Student: The residue that catches my eye at this site is a tryptophan, second from the end of the target, an FHA domain-containing protein from a Vulcanimicrobiota bacterium. The binder is a nanobody, numbered sequentially along its chain rather than by an antibody scheme.

Target: MTFAASMRIGSLEVLTAMAVFASMGLRMRTPPRLPSGPVRVQLEVQHQSRSRELAGVLPFVIGRSADTDLLILDPEVSRRHAILEAENGAVFLTDLQSRNGTYLNGRRIRESIEVRPGDHVDVGTARILFQGSGPWT

Starting nanobody: EVQLVESGGGLVQAGESLRLSCAASGSTSSIYIWGWYRQPPGKQREGVAAIKRTGTTHYAESVKGRFAISKANAKNTVYLQMNSLRPEDTAVYYCKVTVFIDDYWGQGTQVTVSS

Structure prediction before any mutation:
Amino acid sequence: MTFAASMRIGSLEVLTAMAVFASMGLRMRTPPRLPSGPVRVQLEVQHQSRSRELAGVLPFVIGRSADTDLLILDPEVSRRHAILEAENGAVFLTDLQSRNGTYLNGRRIRESIEVRPGDHVDVGTARILFQGSGPWT
Amino acid sequence: EVQLVESGGGLVQAGESLRLSCAASGSTSSIYIWGWYRQPPGKQREGVAAIKRTGTTHYAESVKGRFAISKANAKNTVYLQMNSLRPEDTAVYYCKVTVFIDDYWGQGTQVTVSS
Repeated sequence: MTFAASMRIGSLEVLTAMAVFASMGLRMRTPPRLPSGPVRVQLEVQHQSRSRELAGVLPFVIGRSADTDLLILDPEVSRRHAILEAENGAVFLTDLQSRNGTYLNGRRIRESIEVRPGDHVDVGTARILFQGSGPWT
Repeated sequence: EVQLVESGGGLVQAGESLRLSCAASGSTSSIYIWGWYRQPPGKQREGVAAIKRTGTTHYAESVKGRFAISKANAKNTVYLQMNSLRPEDTAVYYCKVTVFIDDYWGQGTQVTVSS
């Protein structure tokens, strides 16, 4: 539970800067640099003692509403709870002002933060294991 | 398991339009994303357009503004409207769907654009 935190000290500084840019609104999405296309992610979702792998394409909204990319039927999940987005070739997790918060590796996030393979995201009583990302093609 | 059938390809002149269709059958209730891909002669297959269950669309830069993807949920069919066609749009066009982690591909339909 401890070495992941120490490996993130430099990443936390970078993610804090990226989160400040992301919190400046939609204008902070990456300017066009190189065409990259949409980003595909692979997840394992664990909820109510069930587990299922799935693919998604960013931006990827997590919530209790049927119009989200990942629907979690859980009263502790907000209708639009959290979002995964691509930024400069990396995947970022942002809480969408959810009632109960979004947790990355057990810590509540307060700004946009990078997610890496092996990280887990907790939303309500669900756990989402981030397995990786790649190009849409 | 999902089966896909593309249709609507053919030979057209530059500047004309075509509409491709992709009909899905089988276990279609869990399809998350529909996509169109193309393989130009002698080149690698490339993504063209995609639409998510949520309605969000994505396009390759080379077709943006000319092509439009849409779906008819009641028919389990996705369409690619291709306007202002160019010779470089010549390719075999493939439909793909993703259900969870599984990708299912159609057999492809030829689109040839002559100058």

What surrounds that tryptophan?

Tutor: Every structure and outcome here is computed, with nothing measured in a laboratory. The target's Trp136 shares the site with Pro38, a stretch of strand from Arg52 to Val57, and a loop carrying Thr68 and Asp69. The nanobody starts with its framework and CDR2 against Trp136, CDR1 and CDR2 reaching Asp69, and CDR3 along the strand.

Student: The first step is A50S/F100D, in CDR2 and CDR3. What happens?

Tutor: Predicted affinity rises, and both mutations are carried forward. The binder's Phe100 lay against the target's Arg52 and Leu54. Asp100 forms a salt bridge with Arg52 and keeps the backbone hydrogen bond to Ala55. Ser50 gives up alanine's steady contact with Trp136, while the binder's Lys96 gains a hydrogen bond to the Thr137 backbone. The charge pairing is a plausible cause, but the two mutations arrive together.

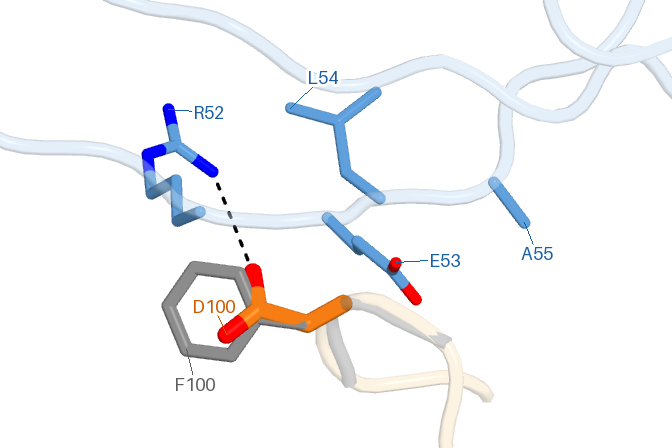
F100D beside the target's Arg52, Leu54 and Ala55, with the old side chain gray, the new one orange and target residues blue. Here and below, any dashes link polar atoms that lie close in one sampled model; the discussion ignores those that don't recur across predictions.

Student: What about R53L/K96Q, again in CDR2 and CDR3?

Tutor: The modelled interaction gets much weaker, and the nanobody can no longer be placed reliably. Its Arg53 made hydrogen bonds to the backbone of the target's Thr68 and Asp69, which a leucine side chain cannot do. Gln96 is shorter than lysine and uncharged, so it may not hold Thr137 as well. Either change could be responsible.

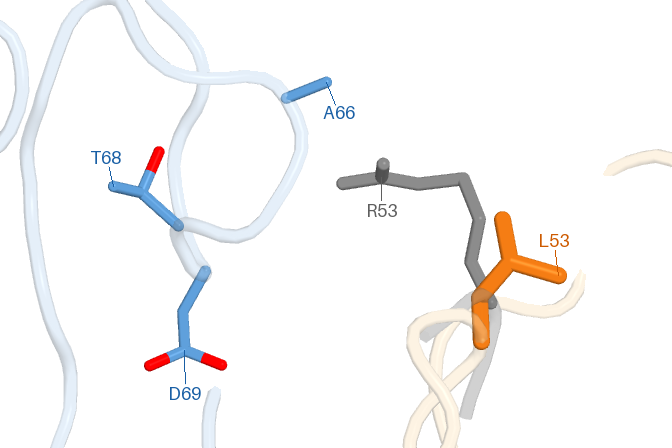
R53L next to the target's Ala66, Thr68 and Asp69.

Student: And D100L/I101P, two neighbours in CDR3?

Tutor: Predicted binding is greatly reduced, with no dependable arrangement of the complex. Leucine cannot form the salt bridge to the target's Arg52. Proline replaces an isoleucine that rested against Glu53 and Leu54, and its constrained backbone might disturb the adjacent hydrogen bond to Ala55. Their effects cannot be separated here.

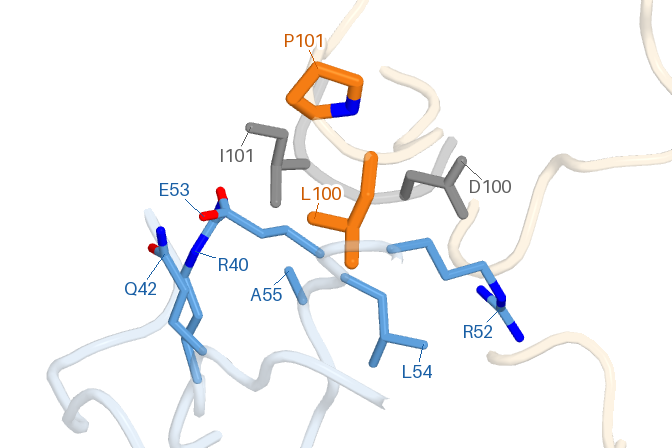
D100L/I101P, overlaid on the earlier pose, with the target's Arg52, Glu53, Leu54 and Ala55.

Student: How does I101H do alone?

Tutor: Predicted affinity falls sharply, and the pose becomes uncertain. The binder's Ile101 offered a branched, nonpolar surface to the target's Glu53 and Leu54. A flat, polar histidine ring presumably fits that spot poorly.

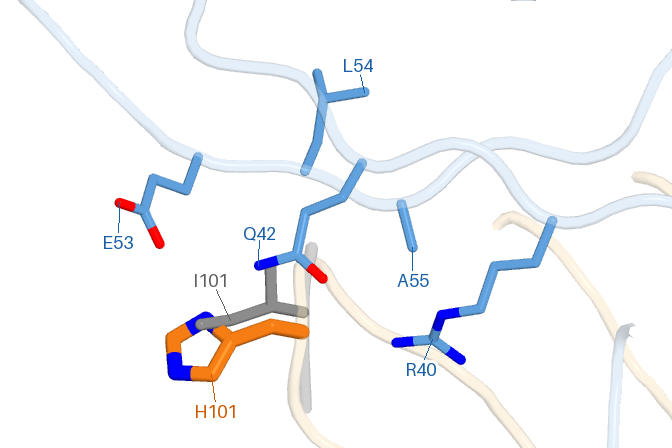
I101H, overlaid on the earlier pose, near the target's Gln42, Glu53 and Leu54.

Student: Back in CDR2, what does T54A do?

Tutor: It makes the modelled interaction far weaker, leaving no trustworthy placement. The binder's Thr54 sat against the target's Asp69, and alanine lacks its hydroxyl and methyl groups. That modest contact hardly explains so large an effect. Threonine may also help shape its own loop.

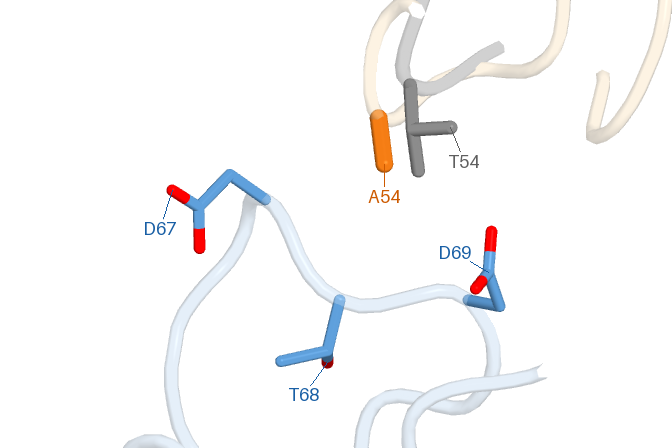
T54A beside the target's Asp67, Thr68 and Asp69.

Student: Y32F, in CDR1, removes just a hydroxyl. What is the result?

Tutor: A large fall in predicted affinity. The binder's Tyr32 touched the target's Gly56, Phe60 and Asp69, with hydrogen bonds to Asp69 and the Val57 backbone. Phe32 loses that bonding and touches only Ala55 and Gly56. A new hydrogen bond from the binder's Ile101 backbone to the target's Arg40 does not compensate. The hydroxyl appears to anchor the ring in place.

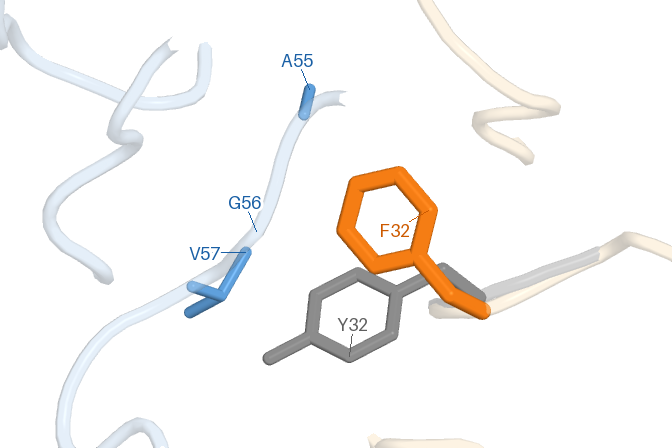
Y32F, with the old binder overlaid on the new pose, by the target's Ala55, Gly56 and Val57.

Student: Suppose the next step is I101R?

Tutor: Predicted binding is heavily reduced, and no convincing complex emerges. Arginine might seem a partner for the target's Glu53, but Arg40 is also nearby and could repel it. Since histidine fares as badly, the simpler inference is that this spot favors isoleucine's compact hydrophobic shape against Leu54.

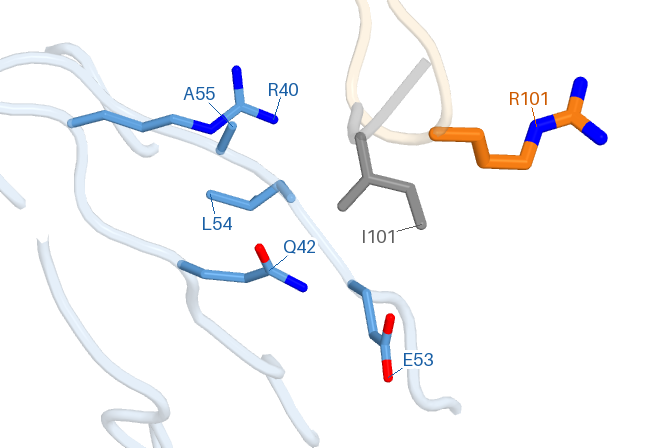
I101R, overlaid on the earlier pose, among the target's Arg40, Glu53 and Leu54.

Student: What does H58F bring to CDR2?

Tutor: The modelled interaction gets stronger, so Phe58 joins Ser50 and Asp100 in the best design so far. Histidine touched the target's Pro38, whereas phenylalanine reaches Val57 as well. Both are nonpolar, which probably suits the more hydrophobic ring. Elsewhere, the binder's Asp100 gains contact with Leu54, and its Lys96 no longer sits close to the like charge of the target's Arg40.

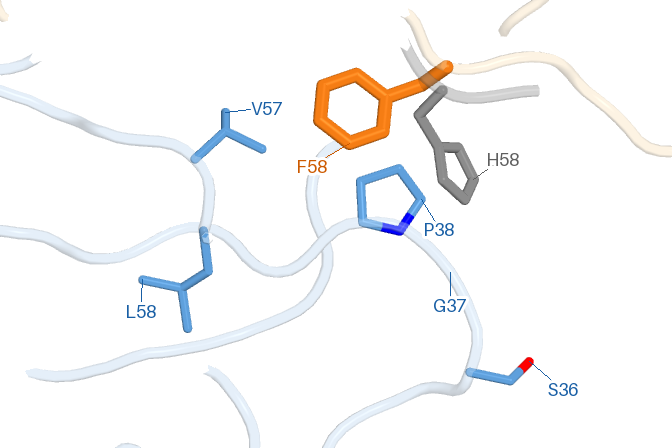
H58F alongside the target's Pro38, Val57 and Leu58.

Student: How about I33M/D100Y, in CDR1 and CDR3?

Tutor: Predicted affinity falls. The binder's Met33 keeps isoleucine's contact with Trp136 and adds Val57, though neighbouring Tyr32 loses touch with the target's Phe60. Tyr100 lies against Arg52 and Leu54 and retains the backbone bond to Ala55, but the salt bridge is gone. That loss is a likely contributor, although this pair cannot establish it.

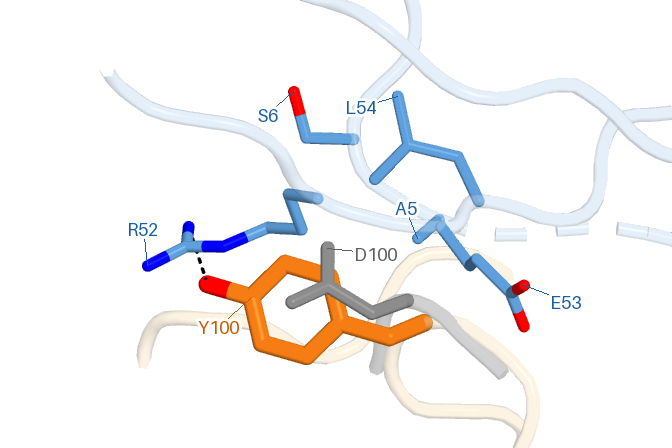
D100Y near the target's Arg52, Glu53 and Leu54.

Student: And S50N/F58L, both in CDR2?

Tutor: Predicted binding is sharply reduced. Asn50 makes fuller contact with the target's Trp136 than serine's glancing one, and Leu58 still meets Pro38 and Val57, so the local contacts explain little. CDR1 changes, however: Tyr32 loses its contact with Gly56 and its hydrogen bond to the Val57 backbone, while Ile33 trades Trp136 for Gly56. One or both mutations may alter how the nanobody is seated.

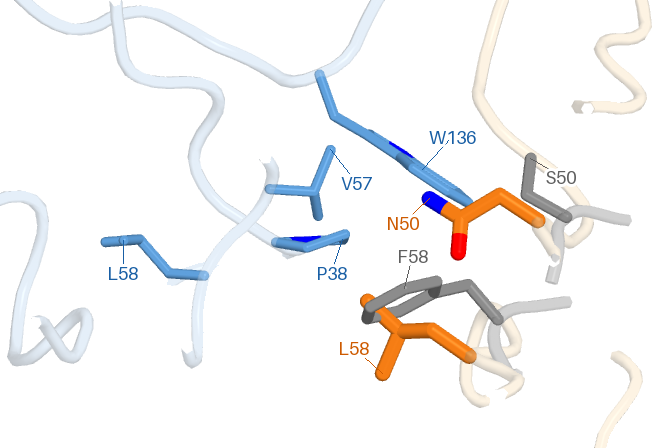
S50N/F58L with the target's Pro38, Val57 and Trp136.

Student: What if D100Y is made by itself?

Tutor: The modelled interaction gets weaker, so this mutation is costly even without I33M. The tyrosine touches the target's Ser6 and Arg52 and keeps the Ala55 backbone bond, but gives up the salt bridge and the Leu54 contact. The binder's framework Tyr37 also loses a hydrogen bond to the Thr137 backbone. Together with the first step, this suggests that aspartate suits Arg52 better than an aromatic ring does.

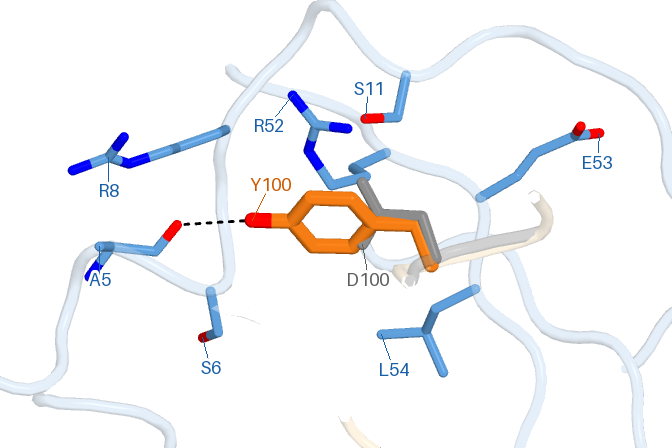
D100Y, with the old binder overlaid on the new pose, beside the target's Ser6, Arg52 and Leu54.

Student: I33V/D100E keeps each residue in its chemical class. How does it fare?

Tutor: Predicted affinity drops steeply. The binder's Val33 still touches Trp136. Glu100 keeps the backbone bond to Ala55 but, despite its charge, loses both the Arg52 salt bridge and the Leu54 contact. The binder's Asp103 gains a salt bridge with the target's Arg40, while Tyr37 lets go of the Thr137 backbone. Glutamate's extra carbon may misplace the charge, though the smaller valine could share the blame.

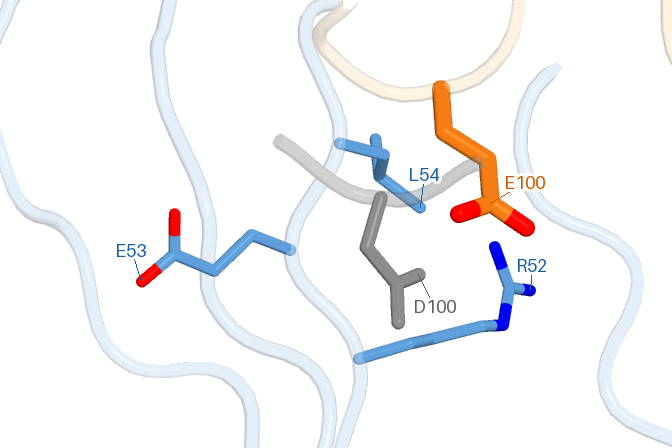
D100E next to the target's Arg52, Glu53 and Leu54.

Student: What follows from Y32H/K96A, in CDR1 and CDR3?

Tutor: A much weaker modelled interaction, with a shifted pose. The binder's His32 touches the target's Leu54 and bonds to the Ala55 backbone, abandoning tyrosine's links to Val57 and Asp69. Ala96 makes no lasting contact where lysine held Thr137. The binder's Ile33 and Thr98 leave Trp136, and its Tyr37 leaves Thr137, although Ser50 now meets Trp136 more fully. Histidine may be too short to stand in for tyrosine, but the lost lysine could matter too.

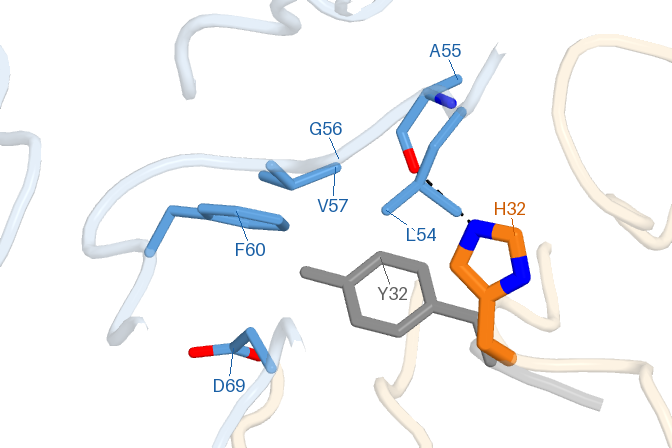
Y32H among the target's Leu54, Ala55, Val57 and Asp69.

Student: And R53H/I101M, in CDR2 and CDR3?

Tutor: Predicted binding is reduced. The binder's His53 touches Asp69 without arginine's hydrogen bonds to that loop's backbone, and its Thr54 loses contact with Asp69. Met101 keeps the target's Glu53 and Leu54, adding Gln42 and a hydrogen bond from its backbone to Arg40. Nonpolar methionine thus seems better tolerated at 101 than histidine or arginine. The lost loop bonds may explain the decline, but neither mutation is isolated.

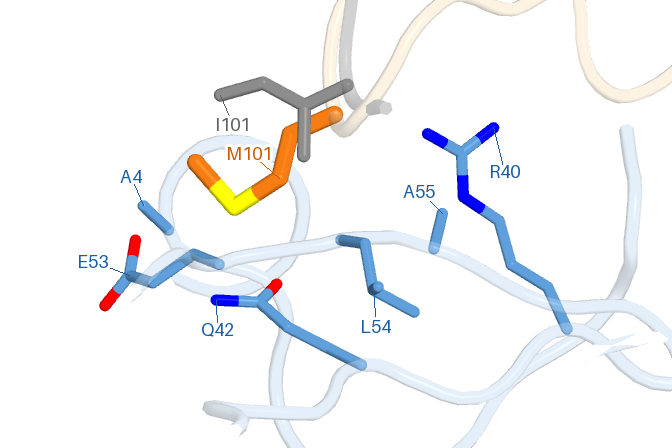
I101M with the target's Arg40, Gln42, Glu53 and Leu54.

Student: What does S50L do in CDR2?

Tutor: Predicted affinity rises, and the mutation is kept. The binder's Ser50 only grazed the target's Trp136, while leucine settles against both Trp136 and Pro38. A larger nonpolar side chain probably fills the space between those rings. Asparagine also reached Trp136, but it is polar and came with another mutation.

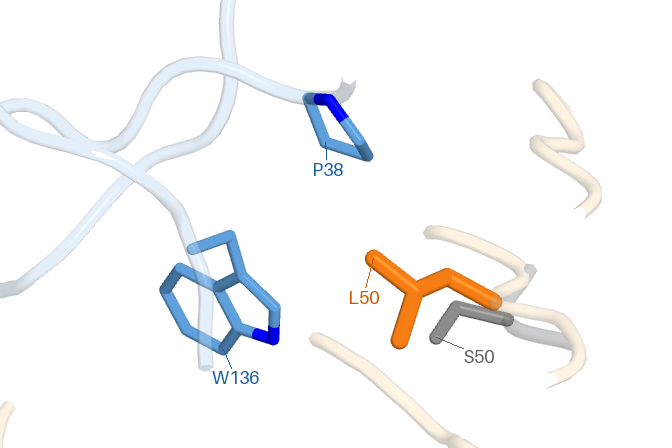
S50L beside the target's Pro38 and Trp136.

Student: Which design is the best overall?

Tutor: The one carrying A50L/H58F/F100D relative to the start. Its predicted binding is greatly improved, and its interface is modelled with confidence.

Final nanobody: EVQLVESGGGLVQAGESLRLSCAASGSTSSIYIWGWYRQPPGKQREGVALIKRTGTTFYAESVKGRFAISKANAKNTVYLQMNSLRPEDTAVYYCKVTVDIDDYWGQGTQVTVSS

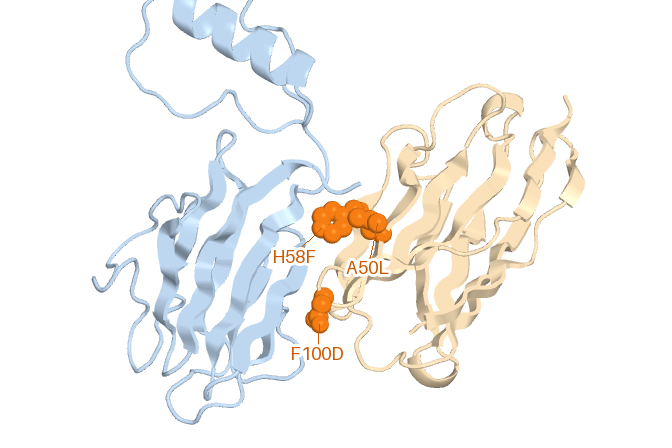
The final complex, with the target pale blue, the binder pale orange and side chains that differ from the start as orange spheres.

Student: So what does this target want from a binder?

Tutor: The predictions favor hydrophobic cover for the target's Pro38, Val57 and Trp136, supplied by the binder's Leu50, Phe58 and Ile33. Around the target's Asp69, they favor precise polar partners: the hydroxyl of Tyr32, a salt bridge from Lys52, and Arg53 bonding to the loop backbone, with Thr54 alongside. Along the target's strand, they favor Asp100, which pairs with Arg52 while its backbone bonds to Ala55, and nonpolar Ile101 against Glu53 and Leu54. The binder's Tyr37 and Lys96 hold the target's terminal Thr137.

The clearest things to avoid in the binder are removing the hydroxyl at 32, trimming 54 to alanine, tyrosine at 100, and histidine or arginine at 101. Replacing Ile33, Arg53 or Lys96, or putting glutamate at 100, also looks unfavorable in the predictions, though that evidence comes only from paired mutations.